A binder for the bacterial flagellar secretion chaperone FliS has to recognize a largely helical surface on which aromatic and aliphatic side chains lie among polar and charged ones. The chemical problem is to cover the nonpolar groups closely without depriving the polar ones of partners. All structures and effects on binding described here are computed, and none has been tested experimentally.

The target sequence is: MDQRRHAERTYHSVRVKTASGPRVILMFYEGGLKAAGLAKRKIIEGNIREAYKYRGKLLCVLSGLLSSLTVEAGHKEVNSFLFLYSYMSKLAREAQIDKQDHASFDEIMRILTELRSSWQRMLVDNGIV

The starting nanobody is: QVQLVEYGGGSVQAGGYLRLSCVASGSTISSYLVGWYRQAPGKERELVASILGSGSAPYADSVKGRFTISRDNAKNTVYLQMNSLKPEDTAVYYCAAVRLASPFADYWGQGTQVTVSS

Backbone model:
Amino acid sequence: MDQRRHAERTYHSVRVKTASGPRVILMFYEGGLKAAGLAKRKIIEGNIREAYKYRGKLLCVLSGLLSSLTVEAGHKEVNSFLFLYSYMSKLAREAQIDKQDHASFDEIMRILTELRSSWQRMLVDNGIV
Amino acid sequence: QVQLVEYGGGSVQAGGYLRLSCVASGSTISSYLVGWYRQAPGKERELVASILGSGSAPYADSVKGRFTISRDNAKNTVYLQMNSLKPEDTAVYYCAAVRLASPFADYWGQGTQVTVSS
Repeated sequence: MDQRRHAERTYHSVRVKTASGPRVILMFYEGGLKAAGLAKRKIIEGNIREAYKYRGKLLCVLSGLLSSLTVEAGHKEVNSFLFLYSYMSKLAREAQIDKQDHASFDEIMRILTELRSSWQRMLVDNGIV
Repeated sequence: QVQLVEYGGGSVQAGGYLRLSCVASGSTISSYLVGWYRQAPGKERELVASILGSGSAPYADSVKGRFTISRDNAKNTVYLQMNSLKPEDTAVYYCAAVRLASPFADYWGQGTQVTVSS
């Protein structure tokens, strides 16, 4: 493999990892929406065990968002997004799943929908997607 | 660029109420996460409530049920209605706006003093 082709592959690998940071955030928003929607659906169906499973998946996504935001910011100071992600995590943890109350997941879905829409518009506007 | 100015601070007896306004200029704030923060002497700044363009509004536990954040997009203004005020609510209150797509850039008002006497 010649040097030019190796350099191009190396550049694309690094650029993809660097450029995929914003795409990773979008994937987290979309994954969170899917998990919250499934948790809500299972609550409505009365399938409490599966609702807890999807709450678990949602909590994992929110943990990823918290970690990803901290890494991107380079700071651990007070941040409105840190508060917002932590708030969603609290809503998910305290959700009254055993009482078939899906209101926490409705609120999480409203927040993630707005975040996803804004983030997706930014990616489109900057030619990333 | 967004410029923010807070209004409505003052002194009030415990159990009273105040309404703070955060008036934005330079850009519409509908695409921003707008929050009210407070800082008491010797304490860390804390988020009190925030509101998204959709109207979703997370609150800190210490104010939930007593404070209500709302927005009026026609006036480019965000409000904080503070009911059942307590001495521990005494602080400088700041309005801040953060772009939903750029979490590193935030805009802050100068702050307004709220003092709650027992």

Numbering is sequential along each chain, rather than by an antibody scheme. Target residues are labeled FliS, and all others belong to the binder, whose three variable loops are CDR1, CDR2 and CDR3.

## Variant 1: Positions 99 and 104

Arg99→Leu and Phe104→Arg alter CDR3, where Arg99 grazes FliS Phe81 and Phe104 has no persistent contact. Relative to the starting design, the pair is predicted to leave the association about the same. Leu99 also only grazes FliS, and Arg104 finds no partner, which probably explains the indifference. Neither is kept.

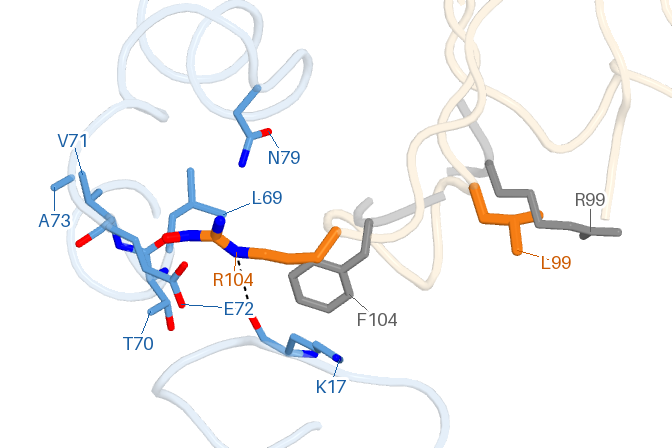
Phe104→Arg and Arg99→Leu near FliS Lys17, Glu72 and Asn79, with old side chains gray, new ones orange and target residues blue. Each close-up shows one of several predicted models, with close polar atoms joined by dashes; the description keeps to bonds found in a majority of the models.

## Variant 2: Positions 54 and 58

Ser54→Leu and Pro58→Ala lie in CDR2. Ser54 hydrogen-bonds to FliS Glu114 through side chain and backbone, while Pro58 rests on FliS Phe83, Leu84 and Tyr87. When both are introduced, predicted binding improves, and this becomes the best design so far.

The binder shifts. Leu54 retains the backbone bond and packs against FliS Glu114, and Ala58 still meets both aromatic rings. Ser56 gains hydrogen bonds to that glutamate and Leu52 reaches FliS Leu115, although some contacts disappear, including the bond from Tyr37 to FliS Ser80. The reseated loop may account for the gain, which cannot be assigned to either substitution alone.

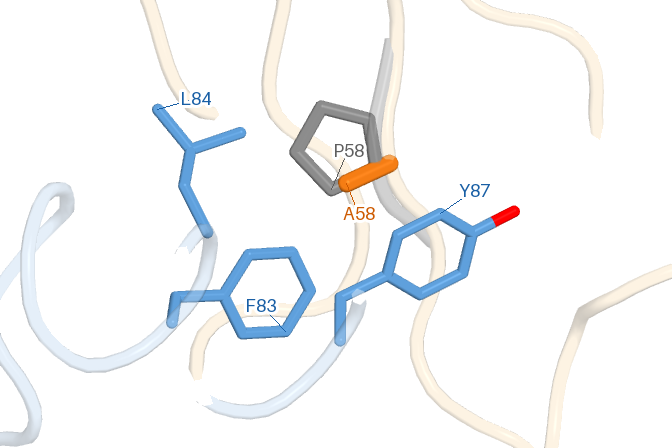
Pro58→Ala beside FliS Phe83, Leu84 and Tyr87, with the old binder laid onto the new pose.

## Variant 3: Positions 98, 101 and 103

Val98→Ser, Ala101→Thr and Pro103→Trp change CDR3. Ala101 packs on FliS Met122, while Val98 and Pro103 brush FliS Ser80 and Arg15, respectively. The variant is predicted to bind about as well as the best design so far and is set aside. Trp103 reaches FliS Leu69 and Phe81, and Phe104 meets FliS Arg15, but this added contact brings no evident benefit.

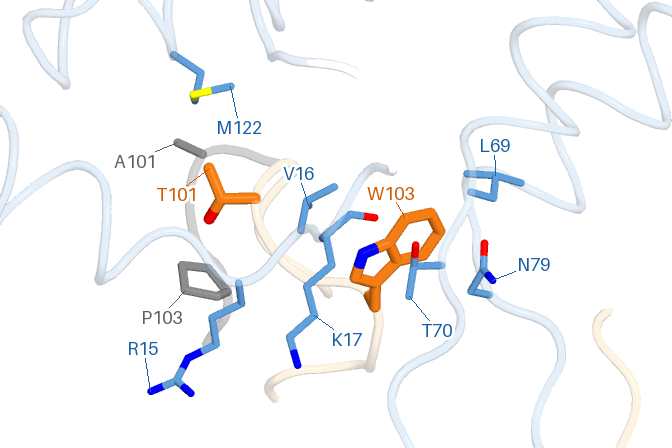
Pro103→Trp and Ala101→Thr near FliS Arg15, Leu69 and Met122, with the old binder laid onto the new pose.

## Variant 4: Positions 54 and 58

Leu54→Ile and Ala58→Val put β-branched residues against FliS Glu114 and the FliS Phe83/Tyr87 pair, respectively. Relative to the best design so far, they greatly weaken the predicted association and are dropped. No reliable binding arrangement emerges. Branching next to the backbone may crowd a closely fitted loop, at either position.

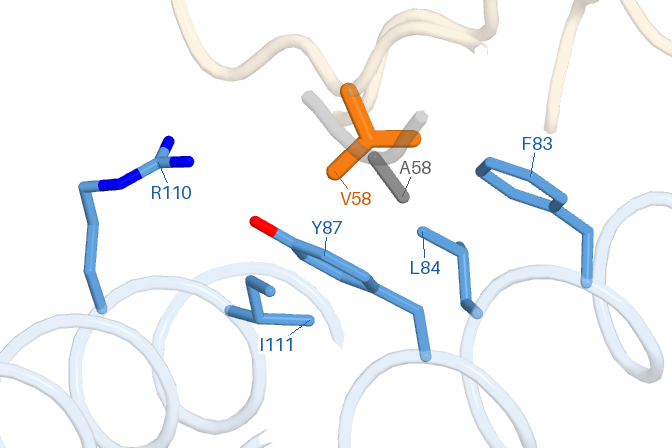
Ala58→Val near FliS Phe83, Leu84 and Tyr87.

## Variant 5: Positions 54 and 59

Leu54→Phe enlarges the residue on FliS Glu114, and Tyr59→Asp replaces a ring that skims FliS Phe83 and Tyr87. With these introduced, modeled binding is much weaker, and neither is kept. Both positions retain their contacts, but Ser56 loses its packing on FliS Glu114 and Lys64 its hydrogen bond to FliS Tyr87. The damage may therefore be indirect.

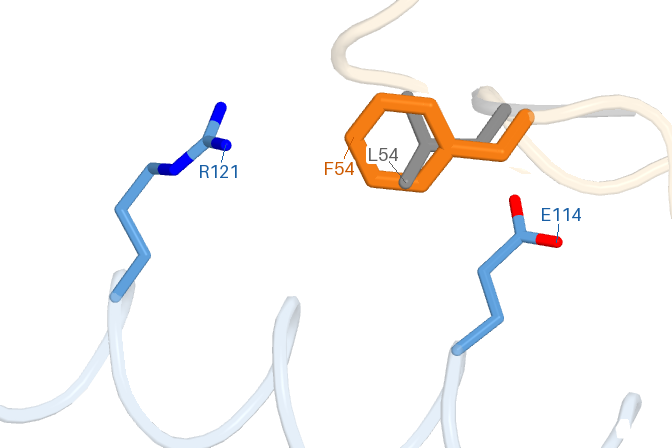
Leu54→Phe beside FliS Glu114 and Arg121.

## Variant 6: Positions 56, 103 and 106

Ser56→Tyr accompanies Pro103→Asp and Asp106→Lys in CDR3. Ser56 packs on FliS Ile111 and Glu114 and hydrogen-bonds to that glutamate and the FliS Arg110 backbone; the other two have little or no contact. The variant is expected to bind far worse and is discarded. The model cannot place it with confidence. Tyrosine plausibly overfills the serine's niche, though the charge changes may contribute.

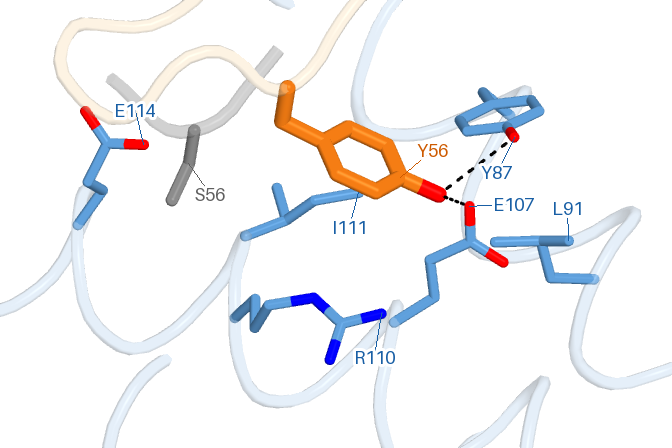
Ser56→Tyr among FliS Arg110, Ile111 and Glu114.

## Variant 7: Positions 50, 56 and 59

Ser50→Gln, Ser56→Val and Tyr59→Gln all alter CDR2. Ser50 lies on FliS Phe83, Ser56 bonds to FliS Arg110 and Glu114, and Tyr59 is peripheral. Relative to the best design so far, the computed association is far weaker, so the set is dropped. The binding geometry is uncertain. Valine lacks serine's hydroxyl, a likely cost, but its effect is not isolated.

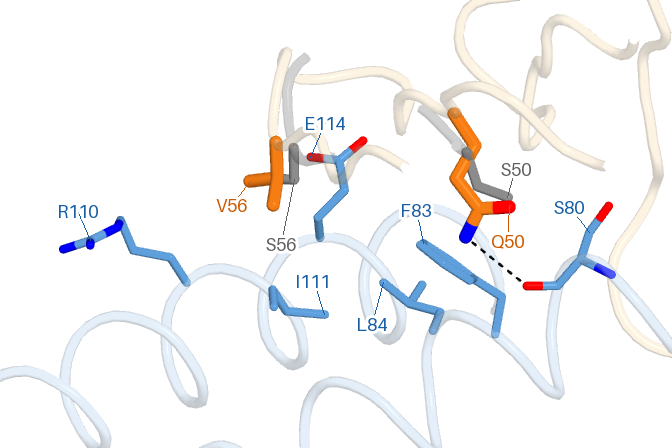
Ser56→Val and Ser50→Gln near FliS Phe83, Ile111 and Glu114.

## Variant 8: Positions 31 and 54

Ser31→Asn changes a CDR1 residue with no lasting contact, and Leu54→Asp changes one lying on FliS Glu114. When both are introduced, predicted binding falls sharply, and neither is retained. No dependable complex is obtained. Repulsion between the new carboxylate and the glutamate is a reasonable inference.

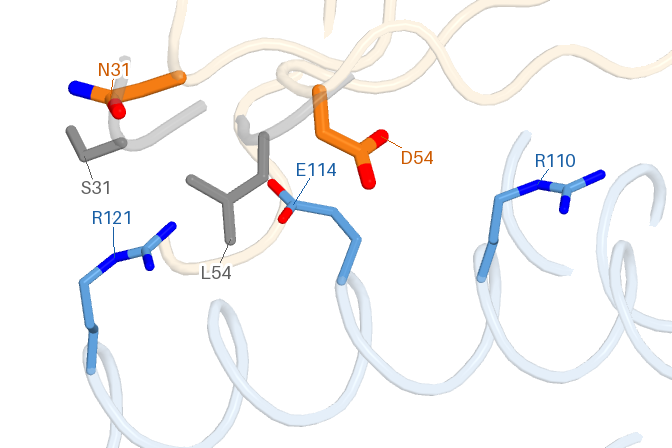
Leu54→Asp and Ser31→Asn, with FliS Arg110, Glu114 and Arg121.

## Variant 9: Positions 54, 56 and 105

Leu54→Ser and Ser56→Tyr replace two partners of FliS Glu114, while Ala105→Phe enlarges a CDR3 residue without steady contact. The variant is predicted to bind far worse, yields no credible pose and is dropped. Ser54 was accommodated in the starting design, so suspicion falls more on Tyr56, shared with variant 6.

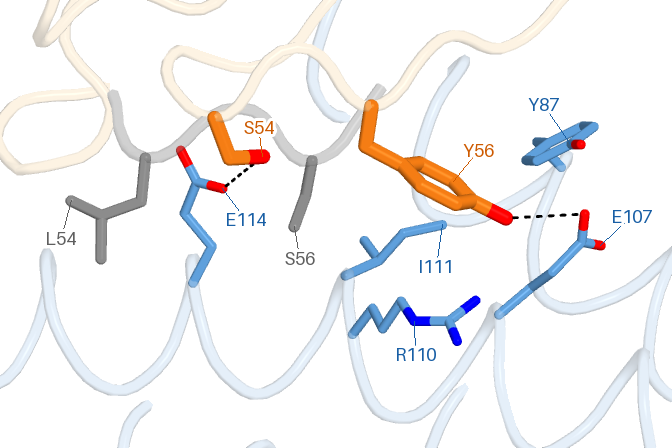
Ser56→Tyr and Leu54→Ser near FliS Arg110, Ile111 and Glu114.

## Variant 10: Positions 54 and 57

Leu54→His sets an imidazole by FliS Glu114, and Ala57→Asn alters a residue grazing FliS Tyr87, Glu107 and Ile111. Relative to the best design so far, the pair greatly weakens the modeled association and is not kept. Without a trustworthy structure, the cause remains unclear.

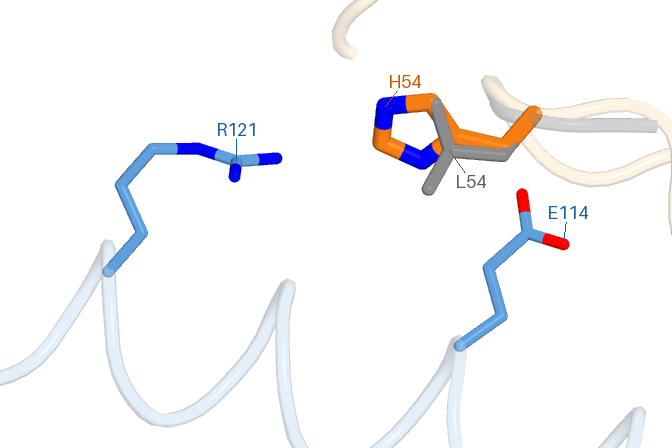
Leu54→His beside FliS Glu114 and Arg121.

## Variant 11: Positions 54 and 101

Leu54→Phe, at FliS Glu114, is now paired with Ala101→Met, at FliS Met122. With these introduced, predicted binding is essentially unchanged, and the best design so far stands. Phe54 preserves the leucine's contacts, Met101 packs on FliS Trp119 instead, and Leu47 gains FliS Val78. Phenylalanine thus seems tolerable, which implicates Asp59 in variant 5, unless Met101 is compensating here.

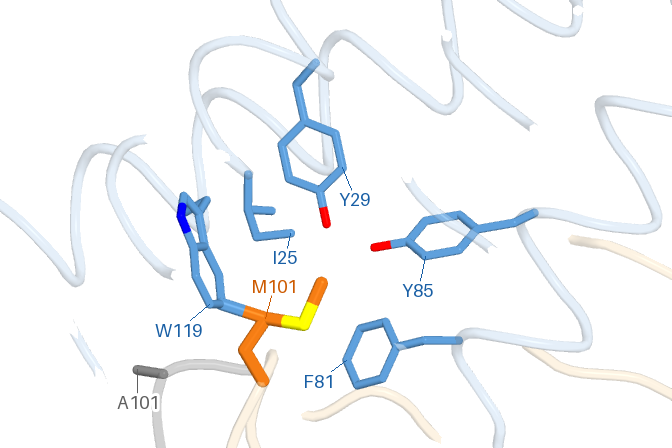
Ala101→Met near FliS Phe81, Tyr85 and Trp119, with the old binder laid onto the new pose.

## Variant 12: Positions 54 and 58

Leu54→Ser restores the original partner of FliS Glu114, and Ala58→Leu adds bulk against FliS Phe83 and Tyr87. The variant is expected to bind much worse and is discarded. It has no well-defined pose. Since Ser54 with Pro58 did have one, Leu58 is the likelier cause, perhaps too large to sit against the rings.

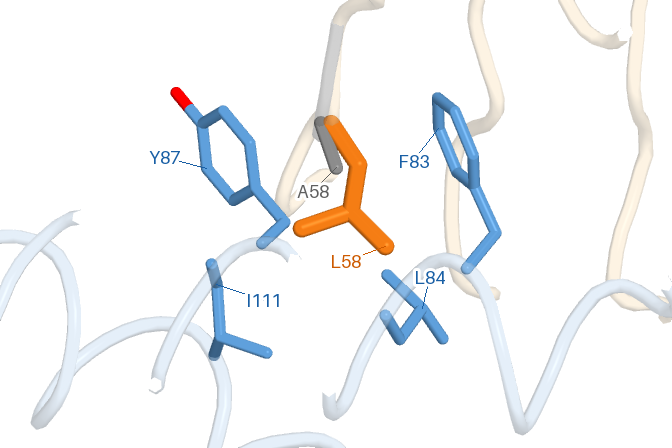
Ala58→Leu near FliS Phe83, Leu84 and Tyr87, with the variant laid onto the earlier design's pose.

## Variant 13: Positions 52 and 98

Leu52→Phe changes a CDR2 residue nestled against FliS Leu84, Glu114 and Leu115; Val98→Ile extends one brushing FliS Ser80. Relative to the best design so far, the predicted association is far weaker, and both are dropped. The binder cannot be positioned reliably. A rigid ring may not fit where leucine does, though Ile98 could share responsibility.

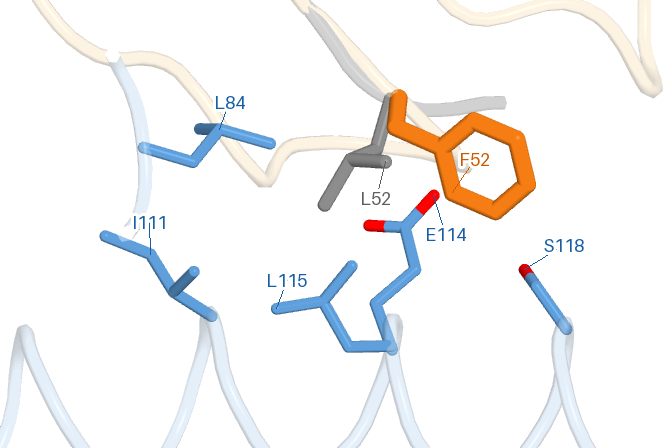
Leu52→Phe among FliS Leu84, Glu114 and Leu115, with the variant laid onto the earlier design's pose.

## Variant 14: Positions 33, 54 and 56

Leu33→Gly removes a CDR1 side chain covering FliS Ser80 and Leu84, while Leu54→Phe and Ser56→Asn alter the grip on FliS Glu114. When all are introduced, computed binding is greatly weakened, and none is kept. The binder sits differently: Gly33 merely grazes FliS Phe83, Phe54 loses steady contact, and the Asn56 backbone bonds to FliS Tyr87. Nonpolar packing and polar anchoring appear to be lost together.

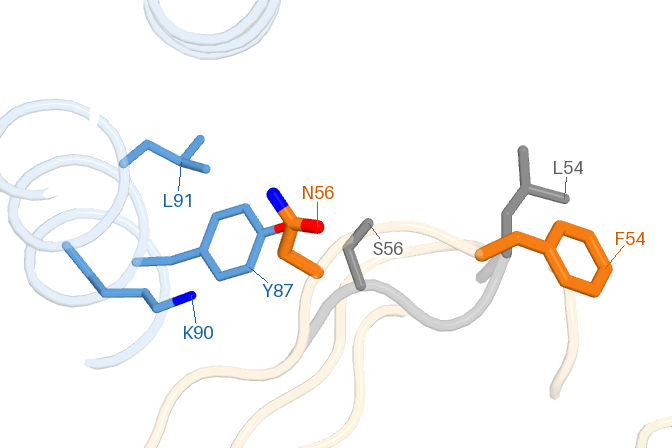
Ser56→Asn and Leu54→Phe with FliS Tyr87, Lys90 and Leu91, the old binder laid onto the new pose.

## Variant 15: Positions 100 and 106

Leu100→Phe and Asp106→Glu lie in CDR3, where Leu100 packs on FliS Phe81 and Ser118 and Asp106 has no regular partner. The variant is predicted to bind better and becomes the best design so far.

The pose shifts, and Phe100 additionally reaches FliS Leu115 and Trp119. Glu106 forms a backbone-to-backbone hydrogen bond with FliS Ser13, Phe104 engages FliS Val16 and Trp119, and Leu52 regains FliS Ile111, while Asp61 loses packing on FliS Lys90. Broader nonpolar burial is a plausible explanation, though the two substitutions are not separated.

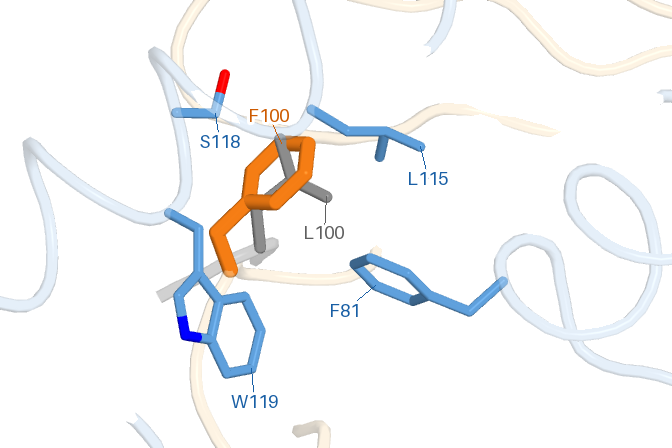
Leu100→Phe among FliS Phe81, Leu115, Ser118 and Trp119.

## Variant 16: Positions 31, 50 and 105

Ser31→Thr, Ser50→Asn and Ala105→Arg span all three loops. Ser31 has no steady contact, Ser50 now hydrogen-bonds to FliS Ser80 and packs on FliS Phe83, and Ala105 rests on FliS His12. Relative to the best design so far, the set strengthens the predicted association and is retained.

Asn50 bonds to the FliS Ser80 backbone and covers FliS Phe83 and Leu84, and Asp61 recovers its packing on FliS Lys90. Thr31 remains unengaged, and Arg105 only skims FliS Tyr11 and Val14. The contacts point to Asn50, without isolating it.

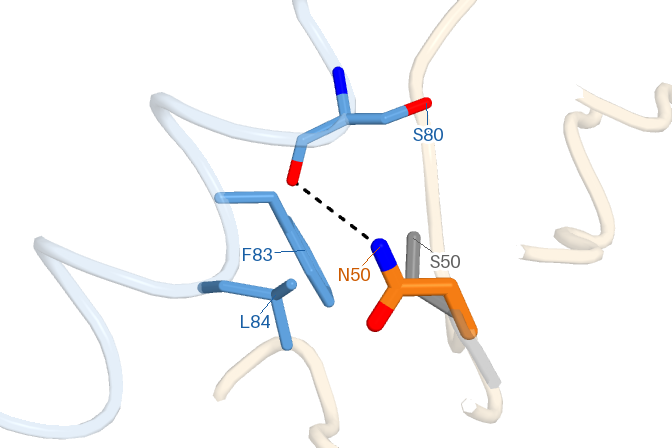
Ser50→Asn beside FliS Ser80, Phe83 and Leu84.

## What the site asks of a binder

Variant 16, which also carries the substitutions of variants 2 and 15, is the best overall and is predicted to bind far better than the starting design.

Its sequence is: QVQLVEYGGGSVQAGGYLRLSCVASGSTISTYLVGWYRQAPGKERELVANILGLGSAAYADSVKGRFTISRDNAKNTVYLQMNSLKPEDTAVYYCAAVRFASPFREYWGQGTQVTVSS

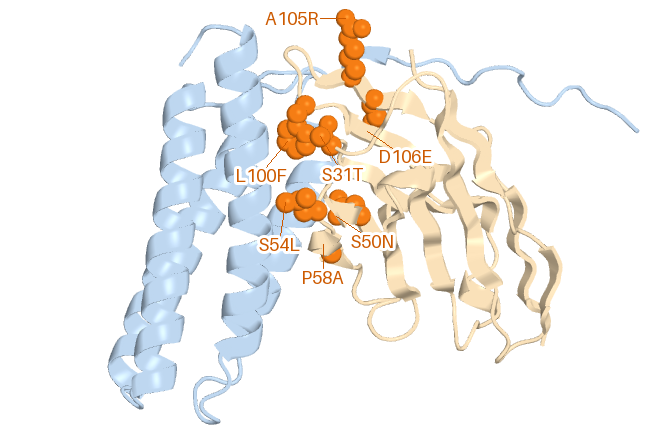
The final complex, with FliS pale blue, the binder pale orange and side chains that differ from the start as orange spheres.

The predictions favor a compact CDR2 that offers FliS Glu114 backbone hydrogen bonds from residues 53 to 56, together with the Ser56 hydroxyl. Position 54 suits leucine and can tolerate phenylalanine. Around FliS Phe83, Leu84 and Tyr87, they favor leucines at 33, 47 and 52, a small alanine at 58, and an asparagine at 50 that both packs and hydrogen-bonds. Phenylalanines at 100 and 104 cover the patch around FliS Phe81 and Trp119, while Asp61 forms a salt bridge with FliS Lys90 and Lys64 bonds to FliS Tyr87.

They disfavor replacing Ser56, adding bulk at 52 or 58, stripping Leu33, and placing aspartate at 54 or 59, although each warning rests on combined substitutions. In these models CDR3 offers more room for change than CDR2, but added contact there does not always improve predicted binding.